# Substitutions in an antibody Fv directed at ferredoxin:thioredoxin reductase

Target, ferredoxin:thioredoxin reductase from Spirochaetaceae (possibly one domain): MKQRTVEETQHFIDKAARHYGWVPVGDAQFRQRIAQGLTDNVNRYGYYLCPCRDGEGLRQEDRDIICPCTYAAPDIADYGQCFCGLFLSPEKSREGGDVSQIPERRPLER

Starting Fv: VH: EVQLQQSGAELVKAGASVKLSCPASGLTFKSPVLHWVKQRPEQGLEWIGRITIKNGITKFDPKFQGKATITADTSSNTAYLQLSSLTSEDTAVYYCARTLQSALKYWGQGTTLTVSS VL: DIQMTQSSSSFSVSLGDRVTITCKATEDTLWSLAWYQQKPGSAPRLLISGTSKLQTGVPSRFSGSGSGKDYTLSITSLQTEDVATYYCQQFSFGLRTFGGGTKLEIK

Predicted structure:
């Protein structure tokens, strides 16, 4: 299996944001850290596992936290950002795009 | 309940290798992930790495790449930590642990490794 | 590559004290920070995850807070059973780094 590059992951982030009407976080260093985490995960596990959560490393068990995770849309609607802060609403981006802690929407048991 | 019963204490000569075990008995989940943590005498904790037992996929702190190997036996639901080219710096207690929502919630009792000259 | 620093290695404390333990990261941990208690001869015990989420069975006198690079564990009205070593741990981006620990000692 070919190794993905962080550049390919950055392209994926842009495409996902455009598809959903979101804006990637503007802080380039922060975005690069998340993109590197996604790249490491896709190369390790075969899918863009969320780097901000400790997944099982099995696709079926992790499907709800494959980026963009199942929780991103409701979190962006409620808080202007997803849990990791990678994706923002356009409104939050225009207001400066500062990332904050939001509650974990993922159930304890699934 | 979750039970992480680790193998017993080891006394091993410098330059040798050792293999520590962590059977994950009493676990009710389908795909256990086990973590290994090192604690040197009167020092802090260091995360070594983790393994997904069902598929053998590992992740390591870069500091332990080349020193530590983590393997698993799916049939016995057991994770193993192998340490090579032992030195006095490897004298420590080694814990296995499992997460709940990303934090290390369930810990084994620890295995004491003593490396002698 | 995130390093965690607990600036005080030990505190002399009295029963009933309010104790605050600090933990500083070299990079933003995105609130992916846990606190552990360890007593001699025992494995660490998870107290708090996600910066402030108190674990089941942990007394309410423990609390956590912080953001970015700076996090704290607070103990109000210190009890004898709280005499232990306390570690922070970040778990951002698939790696886990512990702080050096802070030992509480009764004076």
């Amino acid at each position: 299996m070919k190794q993905r590059t962080v550049e390919e992951t950055q392209h994926f982030i842009d495409k996902a944001a455009r598809h959903y009407g979101w804006v990637p976080v503007g802080d380039a260093q922060f975005r690069q850290r998340i993109a590197q985490g996604l790249t490491d995960n896709v190369n390790r596990y075969g899918y863009y596992l969320c780097p901000c959560r400790d997944g099982e490393g099995l696709r079926q068990e992790d499907r709800d936290i494959i980026c963009p995770c199942t929780y991103a849309a409701p979190d962006i609607a409620d808080y202007g950002q997803c849990f990791c802060g990678l994706f923002l609403s356009p409104e939050k981006s225009r207001e400066g795009g500062d990332v904050s802690q939001i509650p974990e929407r993922r159930p304890l048991e699934r | 309940e979750v039970q992480l019963q680790q193998s017993g204490a080891e006394l091993v000569k410098a330059g040798a290798s050792v293999k520590l075990s962590c059977p994950a008995s009493g676990l009710t989940f389908k795909s256990p992930v086990l973590h290994w943590v090192k604690q040197r005498p009167e020092q802090g904790l260091e995360w070594i790495g983790r393994i997904t037992i069902k598929n053998g996929i590992t992740k390591f702190d870069p500091k332990f790449q080349g020193k530590a190997t983590i393997t698993a036996d799916t049939s016995s639901n057991t994770a193993y930590l192998q340490l090579s080219s032992l030195t006095s710096e490897d004298t420590a207690v080694y814990y296995c642990a499992r997460t709940l929502q990303s934090a290390l919630k369930y810990w084994g009792q620890g295995t004491t490794l003593t490396v002698s000259s | 590559d995130i390093q965690m620093t607990q600036s005080s290695s030990s505190f002399s404390v009295s029963l009933g004290d309010r104790v605050t333990i600090t933990c500083k990261a070299t990079e933003d941990t995105l609130w992916s920070l846990a606190w552990y208690q360890q007593k001699p001869g025992s494995a660490p015990r998870l107290l708090i995850s996600g910066t402030s989420k108190l674990q089941t069975g942990v007394p309410s006198r423990f609390s956590g807070s912080g953001s970015g690079k700076d996090y704290t564990l607070s103990i109000t009205s210190l009890q004898t059973e709280d005499v232990a070593t306390y570690y922070c741990q970040q778990f951002s981006f698939g790696l886990r780094t512990f702080g050096g620990g802070t030992k509480l000692e009764i004076k």

The site centered on the target loop from Pro51 to Leu58, which included the acidic residues Asp54 and Glu56. Around it lay helical residues such as Phe30, Arg33, Arg44 and Tyr45, and loops bearing Cys84, Gln101 and Leu108. Binder residues are marked VH or VL, and each chain is numbered sequentially, without an antibody numbering scheme. All structures and binding outcomes here were computed, not measured.

Each design was made from, and compared with, the best one so far, called the parent.

## Design 1: VL R96Y

VL Arg96, in CDR-L3, formed a salt bridge with target Asp54. Replacing it with tyrosine was predicted to stabilize the complex, and this design became the parent.

The tyrosine both hydrogen-bonded to target Asp54 and packed against it. Elsewhere, VL Glu27 gained a salt bridge with target Arg33, VL Phe91 met target Cys52, and VL Trp31 exchanged target Ser100 for Phe30. The ring probably improved the local fit while its hydroxyl still offered the carboxylate a partner.

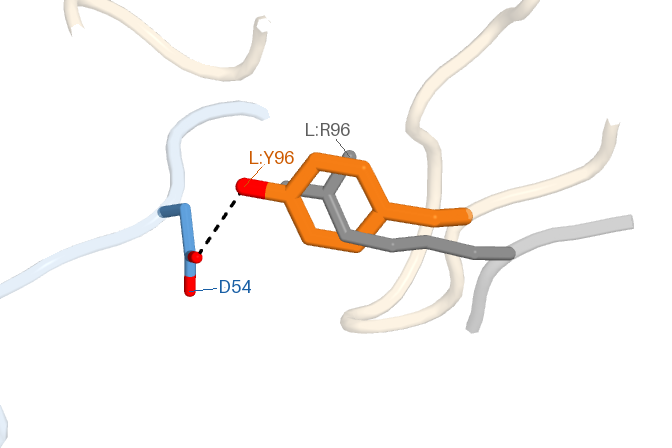
VL R96Y beside target Asp54, with the old side chain gray, the new one orange and the target blue. These views use one predicted model apiece and draw its polar contacts as dashes; the text goes by what most predictions agree on, which may be fewer bonds.

## Design 2: VH S102D

Aspartate replaced VH Ser102, a CDR-H3 residue hydrogen-bonded to the backbone of target Asp54. The design scored about level with the parent, which was kept. The bond persisted and VL Trp31 reached target Ile34, so an added negative charge seemed tolerable even beside this acidic loop.

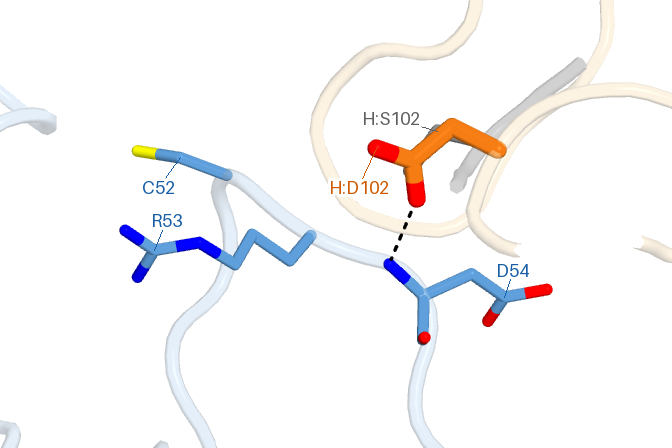
VH S102D with target Cys52, Arg53 and Asp54.

## Design 3: VL Y96S

VL Tyr96, which lay against target Asp54 and hydrogen-bonded to it, was changed to serine. This design scored below the parent and was dropped. Serine made no lasting target contact, and the contacts of VL Trp31 with target Phe30 and VL Phe91 with target Cys52 disappeared. A hydroxyl on so short a side chain apparently could not span the gap.

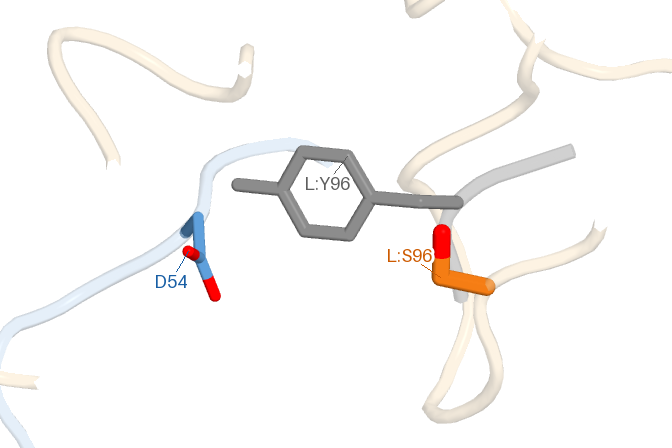
VL Y96S with target Asp54.

## Design 4: VL Y96W

The same tyrosine, partner to target Asp54, was next replaced by tryptophan. Predicted stability hardly changed, and tyrosine stayed.

Tryptophan packed against target Asp54 without a hydrogen bond. VH Thr99 now bonded to that residue, while VH Ser102 lost its bond to the backbone. Taken with arginine and serine, this suggested that an aromatic ring mattered more at VL 96 than a particular polar bond.

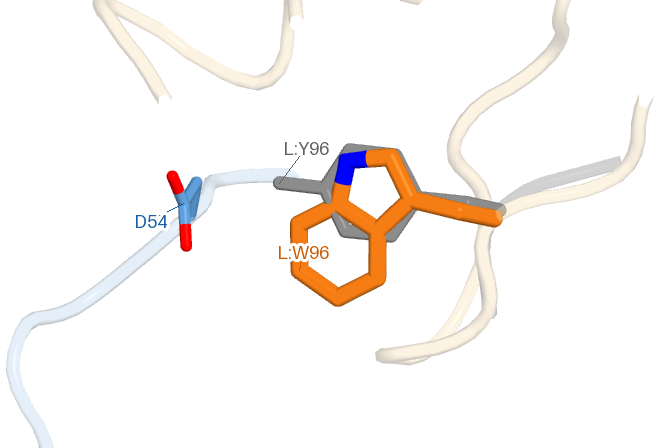
VL Y96W with target Asp54.

## Design 5: VL T29I

VL Thr29, in CDR-L1, had no consistent contact with the target. Isoleucine there was predicted to destabilize the complex and was not retained. It only grazed target Arg33, while VL Trp31 traded target Phe30 for Ser100 and VL Phe91 left target Cys52. The cost may have been indirect, arising from disturbed aromatic packing.

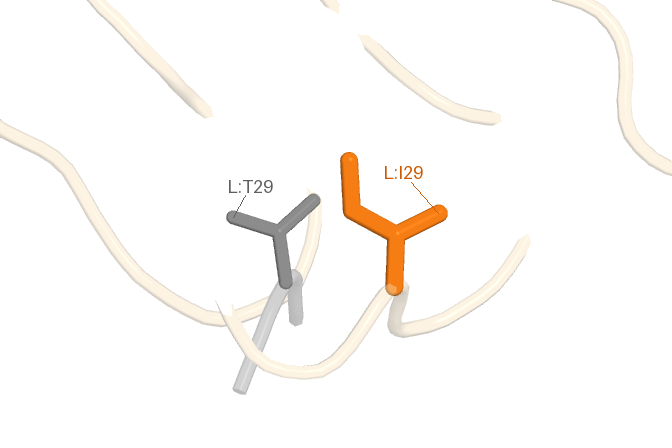
Close-up of VL T29I, with no target residue near enough to draw.

## Design 6: VH S31K

Lysine was substituted for VH Ser31, which brushed target Glu56 and Leu58 from CDR-H1. The outcome was essentially a tie, so the parent stood.

The lysine lay against target Leu58 and formed a salt bridge with Glu61, and VH Arg98 paired with target Glu56. Ion pairs often repay little more than the cost of removing water from their charges, which may explain the lack of benefit.

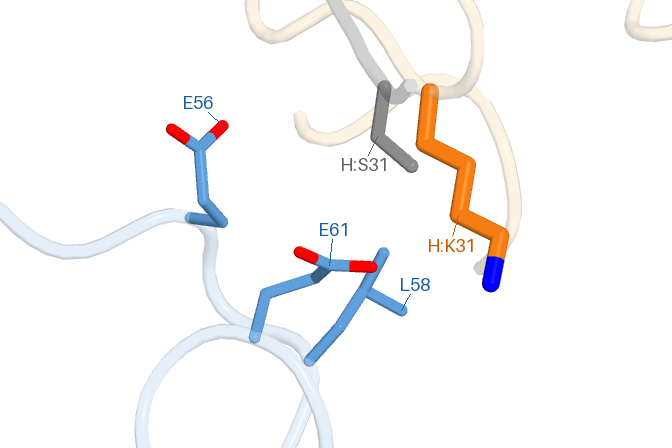
VH S31K with target Glu56, Leu58 and Glu61.

## Design 7: VH T99H

VH Thr99, in CDR-H3, made only glancing contact with target Asp54. With histidine in its place, the design scored above the parent and succeeded it.

Histidine packed against target Asp54 and hydrogen-bonded to the backbone of Gly55. VH Arg98 also gained a salt bridge with target Glu56, and VL Trp31 reached target Ile34. The imidazole ring probably suited this polar loop because it could fill space and form a hydrogen bond at once.

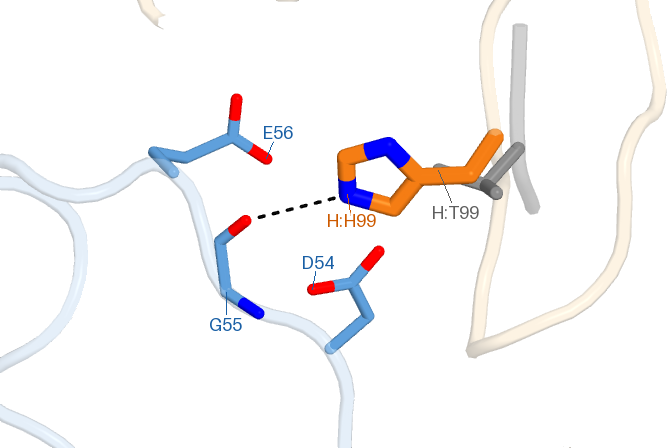
VH T99H with target Asp54, Gly55 and Glu56.

## Design 8: VL L30Y

VL Leu30, in CDR-L1, rested on target Phe30, Val99 and Ser100, and its backbone hydrogen-bonded to target Gln101. Tyrosine made no clear difference to the prediction and was not adopted. It kept the packing partners but lost the hydrogen bond, suggesting that leucine already covered this patch adequately.

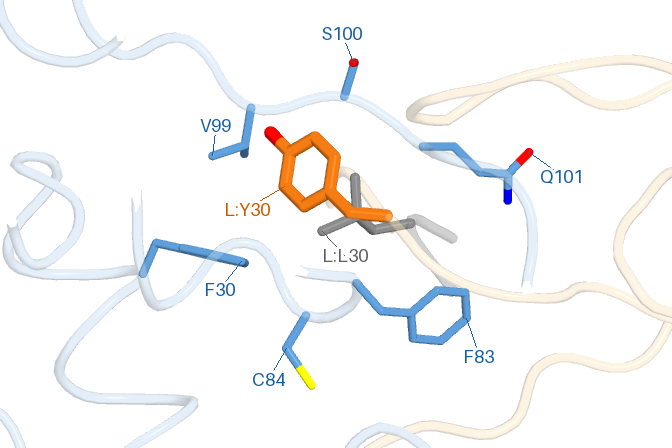
VL L30Y with target residues including Phe30, Val99, Ser100 and Gln101.

## Design 9: VH K59A

Alanine replaced VH Lys59, a CDR-H2 residue that touched target Arg44 and brought like charges together. The design scored neither clearly above nor below the parent, so lysine remained. Alanine still contacted the arginine without the charge, implying that any repulsion had been mild or offset by the longer side chain's packing.

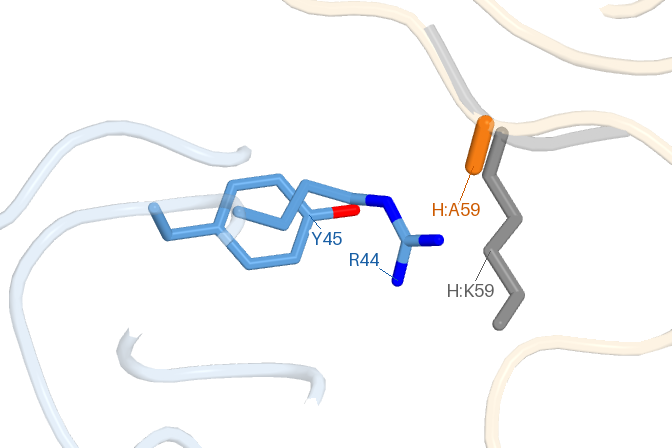
VH K59A with target Arg44 and Tyr45.

## Design 10: VH Q101G

VH Gln101, in CDR-H3, hydrogen-bonded to the backbone of target Arg106 and Pro107 and leaned on Leu108. Reducing it to glycine left predicted stability much the same, and the parent was retained. Glycine scarcely reached target Asp54 and Leu108. The lost bonds seemed to contribute little, perhaps because water could replace them.

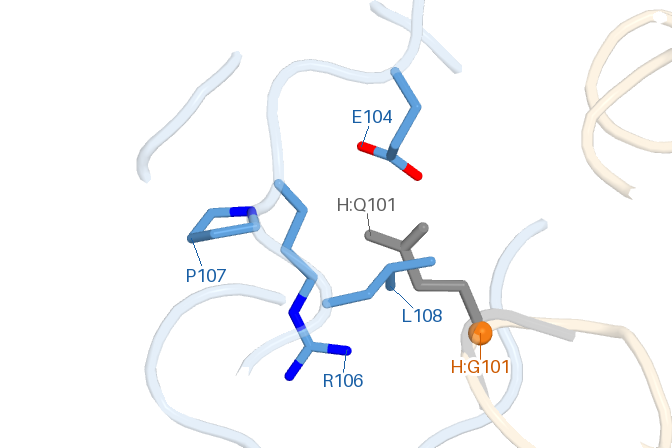
VH Q101G with target Glu104, Arg106, Pro107 and Leu108.

## Design 11: VH I57Y

Tyrosine was introduced at VH Ile57, which sat against target Arg44 and Tyr45 from CDR-H2. The substitution was predicted to destabilize the complex and was discarded. The ring touched target Tyr45 but no longer Arg44, and VL Phe93 lost target Gly37. A compact, branched side chain probably fitted this helical surface better.

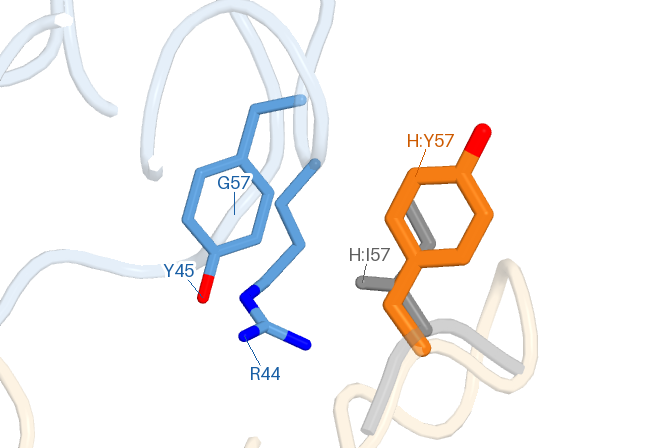
VH I57Y with target Arg44, Tyr45 and Gly57.

## Design 12: VH S31G

VH Ser31, in marginal contact with target Glu56 and Leu58, was changed to glycine. The design roughly matched the parent and did not replace it. Glycine skimmed target Leu58. VH Phe29 gained contact with target Glu56 and Glu61, but VL Trp31 lost target Phe30 and Cys84, so gains and losses may have canceled.

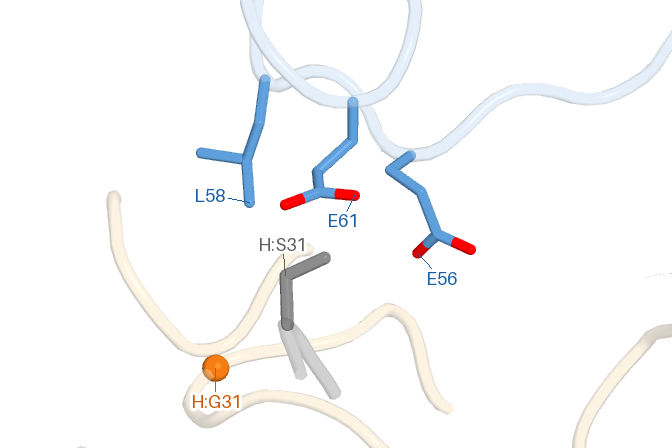
VH S31G with target Glu56, Leu58 and Glu61.

## Design 13: VH S31I

Isoleucine was then placed at the same lightly engaged serine. Its predicted effect was neutral, leaving the parent unchanged. It found no stable target partner, although VH Pro32 met target Glu56 and VL Trp31 again lost target Phe30 and Cys84. With lysine, glycine and isoleucine all tolerated, VH 31 appeared to have little preference.

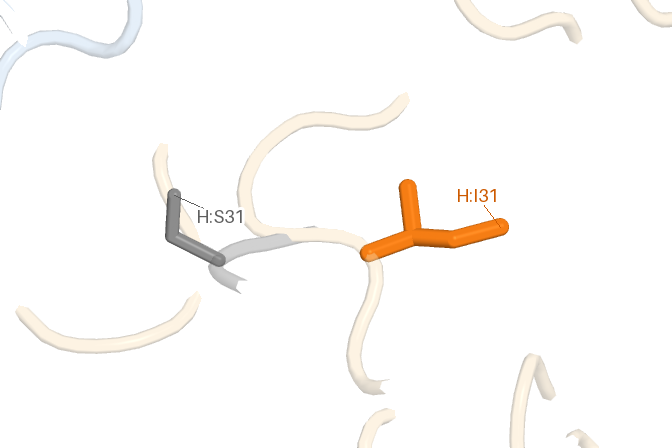
VH S31I with the old binder overlaid on the new pose and no target residue near enough to draw.

## Design 14: VH I57F

Phenylalanine took the place of VH Ile57 opposite target Arg44 and Tyr45. The result scored below the parent, and isoleucine was kept. Like tyrosine, phenylalanine held target Tyr45 and lost Arg44, while VL Trp31 lost target Ile34 and Cys84. Because both rings fared worse, their shape was a likelier cause than the tyrosine hydroxyl.

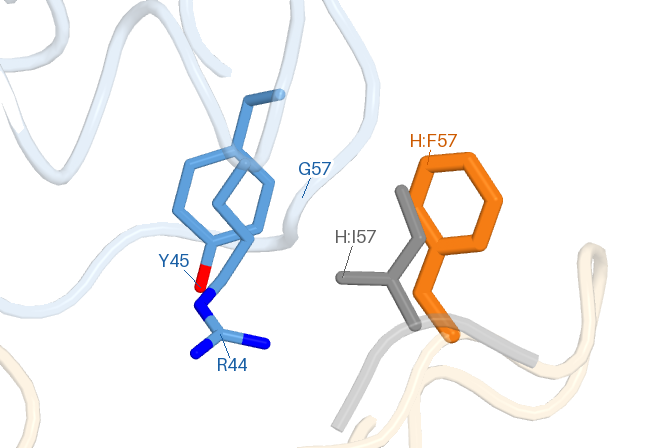
VH I57F with target Arg44, Tyr45 and Gly57.

## Design 15: VH H99I

VH His99, which contacted target Asp54 and bonded to the Gly55 backbone, was exchanged for isoleucine. This was predicted to destabilize the complex, so histidine stayed. Isoleucine preserved the packing but could not supply the hydrogen bond. Threonine had also lacked that bond, suggesting that the position needed both reach and polarity.

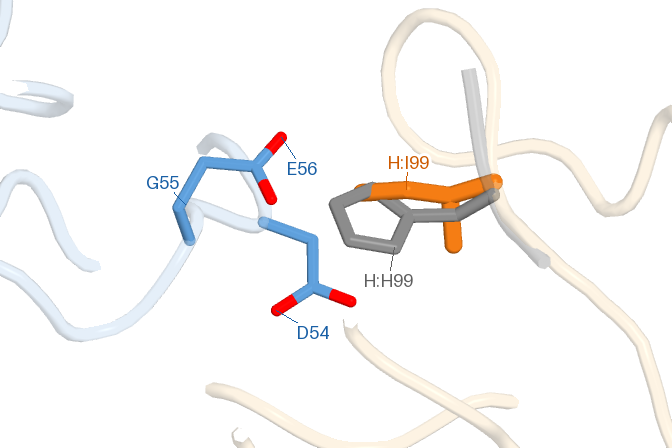
VH H99I with target Asp54, Gly55 and Glu56.

## The final design: VL R96Y + VH T99H

Design 7 was the best overall. It scored far above the starting Fv, and its interface was predicted with confidence.

Final Fv: VH: EVQLQQSGAELVKAGASVKLSCPASGLTFKSPVLHWVKQRPEQGLEWIGRITIKNGITKFDPKFQGKATITADTSSNTAYLQLSSLTSEDTAVYYCARHLQSALKYWGQGTTLTVSS VL: DIQMTQSSSSFSVSLGDRVTITCKATEDTLWSLAWYQQKPGSAPRLLISGTSKLQTGVPSRFSGSGSGKDYTLSITSLQTEDVATYYCQQFSFGLYTFGGGTKLEIK

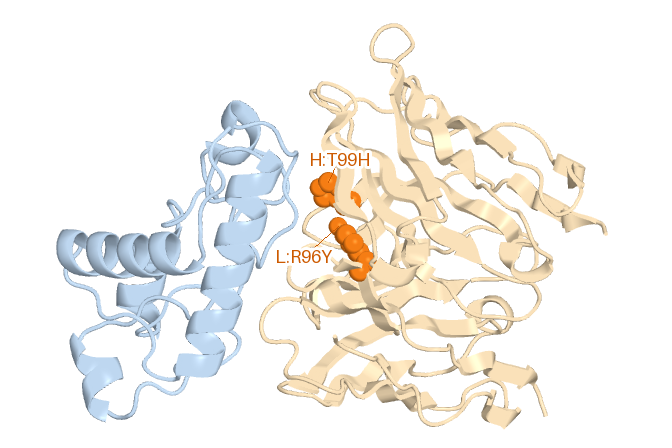
The final complex, with the target pale blue, the binder pale orange and the side chains of VL R96Y + VH T99H as orange spheres.

## What the predictions favored

The predictions favored a binder that surrounded target Asp54 with close packing and polar partners. VL 96 did best with an aromatic ring, either tyrosine or tryptophan, and VH 99 with histidine, which reached the target Gly55 backbone. VH Arg50 supplied a salt bridge to target Asp54, while VL Trp31, Phe91 and Phe93 covered the surface around target Phe30, Ile34, Pro51 and Cys52. These latter binder residues were never varied, so their importance was inferred from contacts. Against target Arg44 and Tyr45, branched isoleucine was preferred at VH 57.

The changes to avoid were serine at VL 96, isoleucine at VH 99 or VL 29, and aromatic rings at VH 57. Substitutions tried at VH 31, 59, 101 and 102 and at VL 30 made little difference. Adding a salt bridge or removing a like charge away from the center brought no predicted gain; the improvements came from fitting rings against the central acidic loop.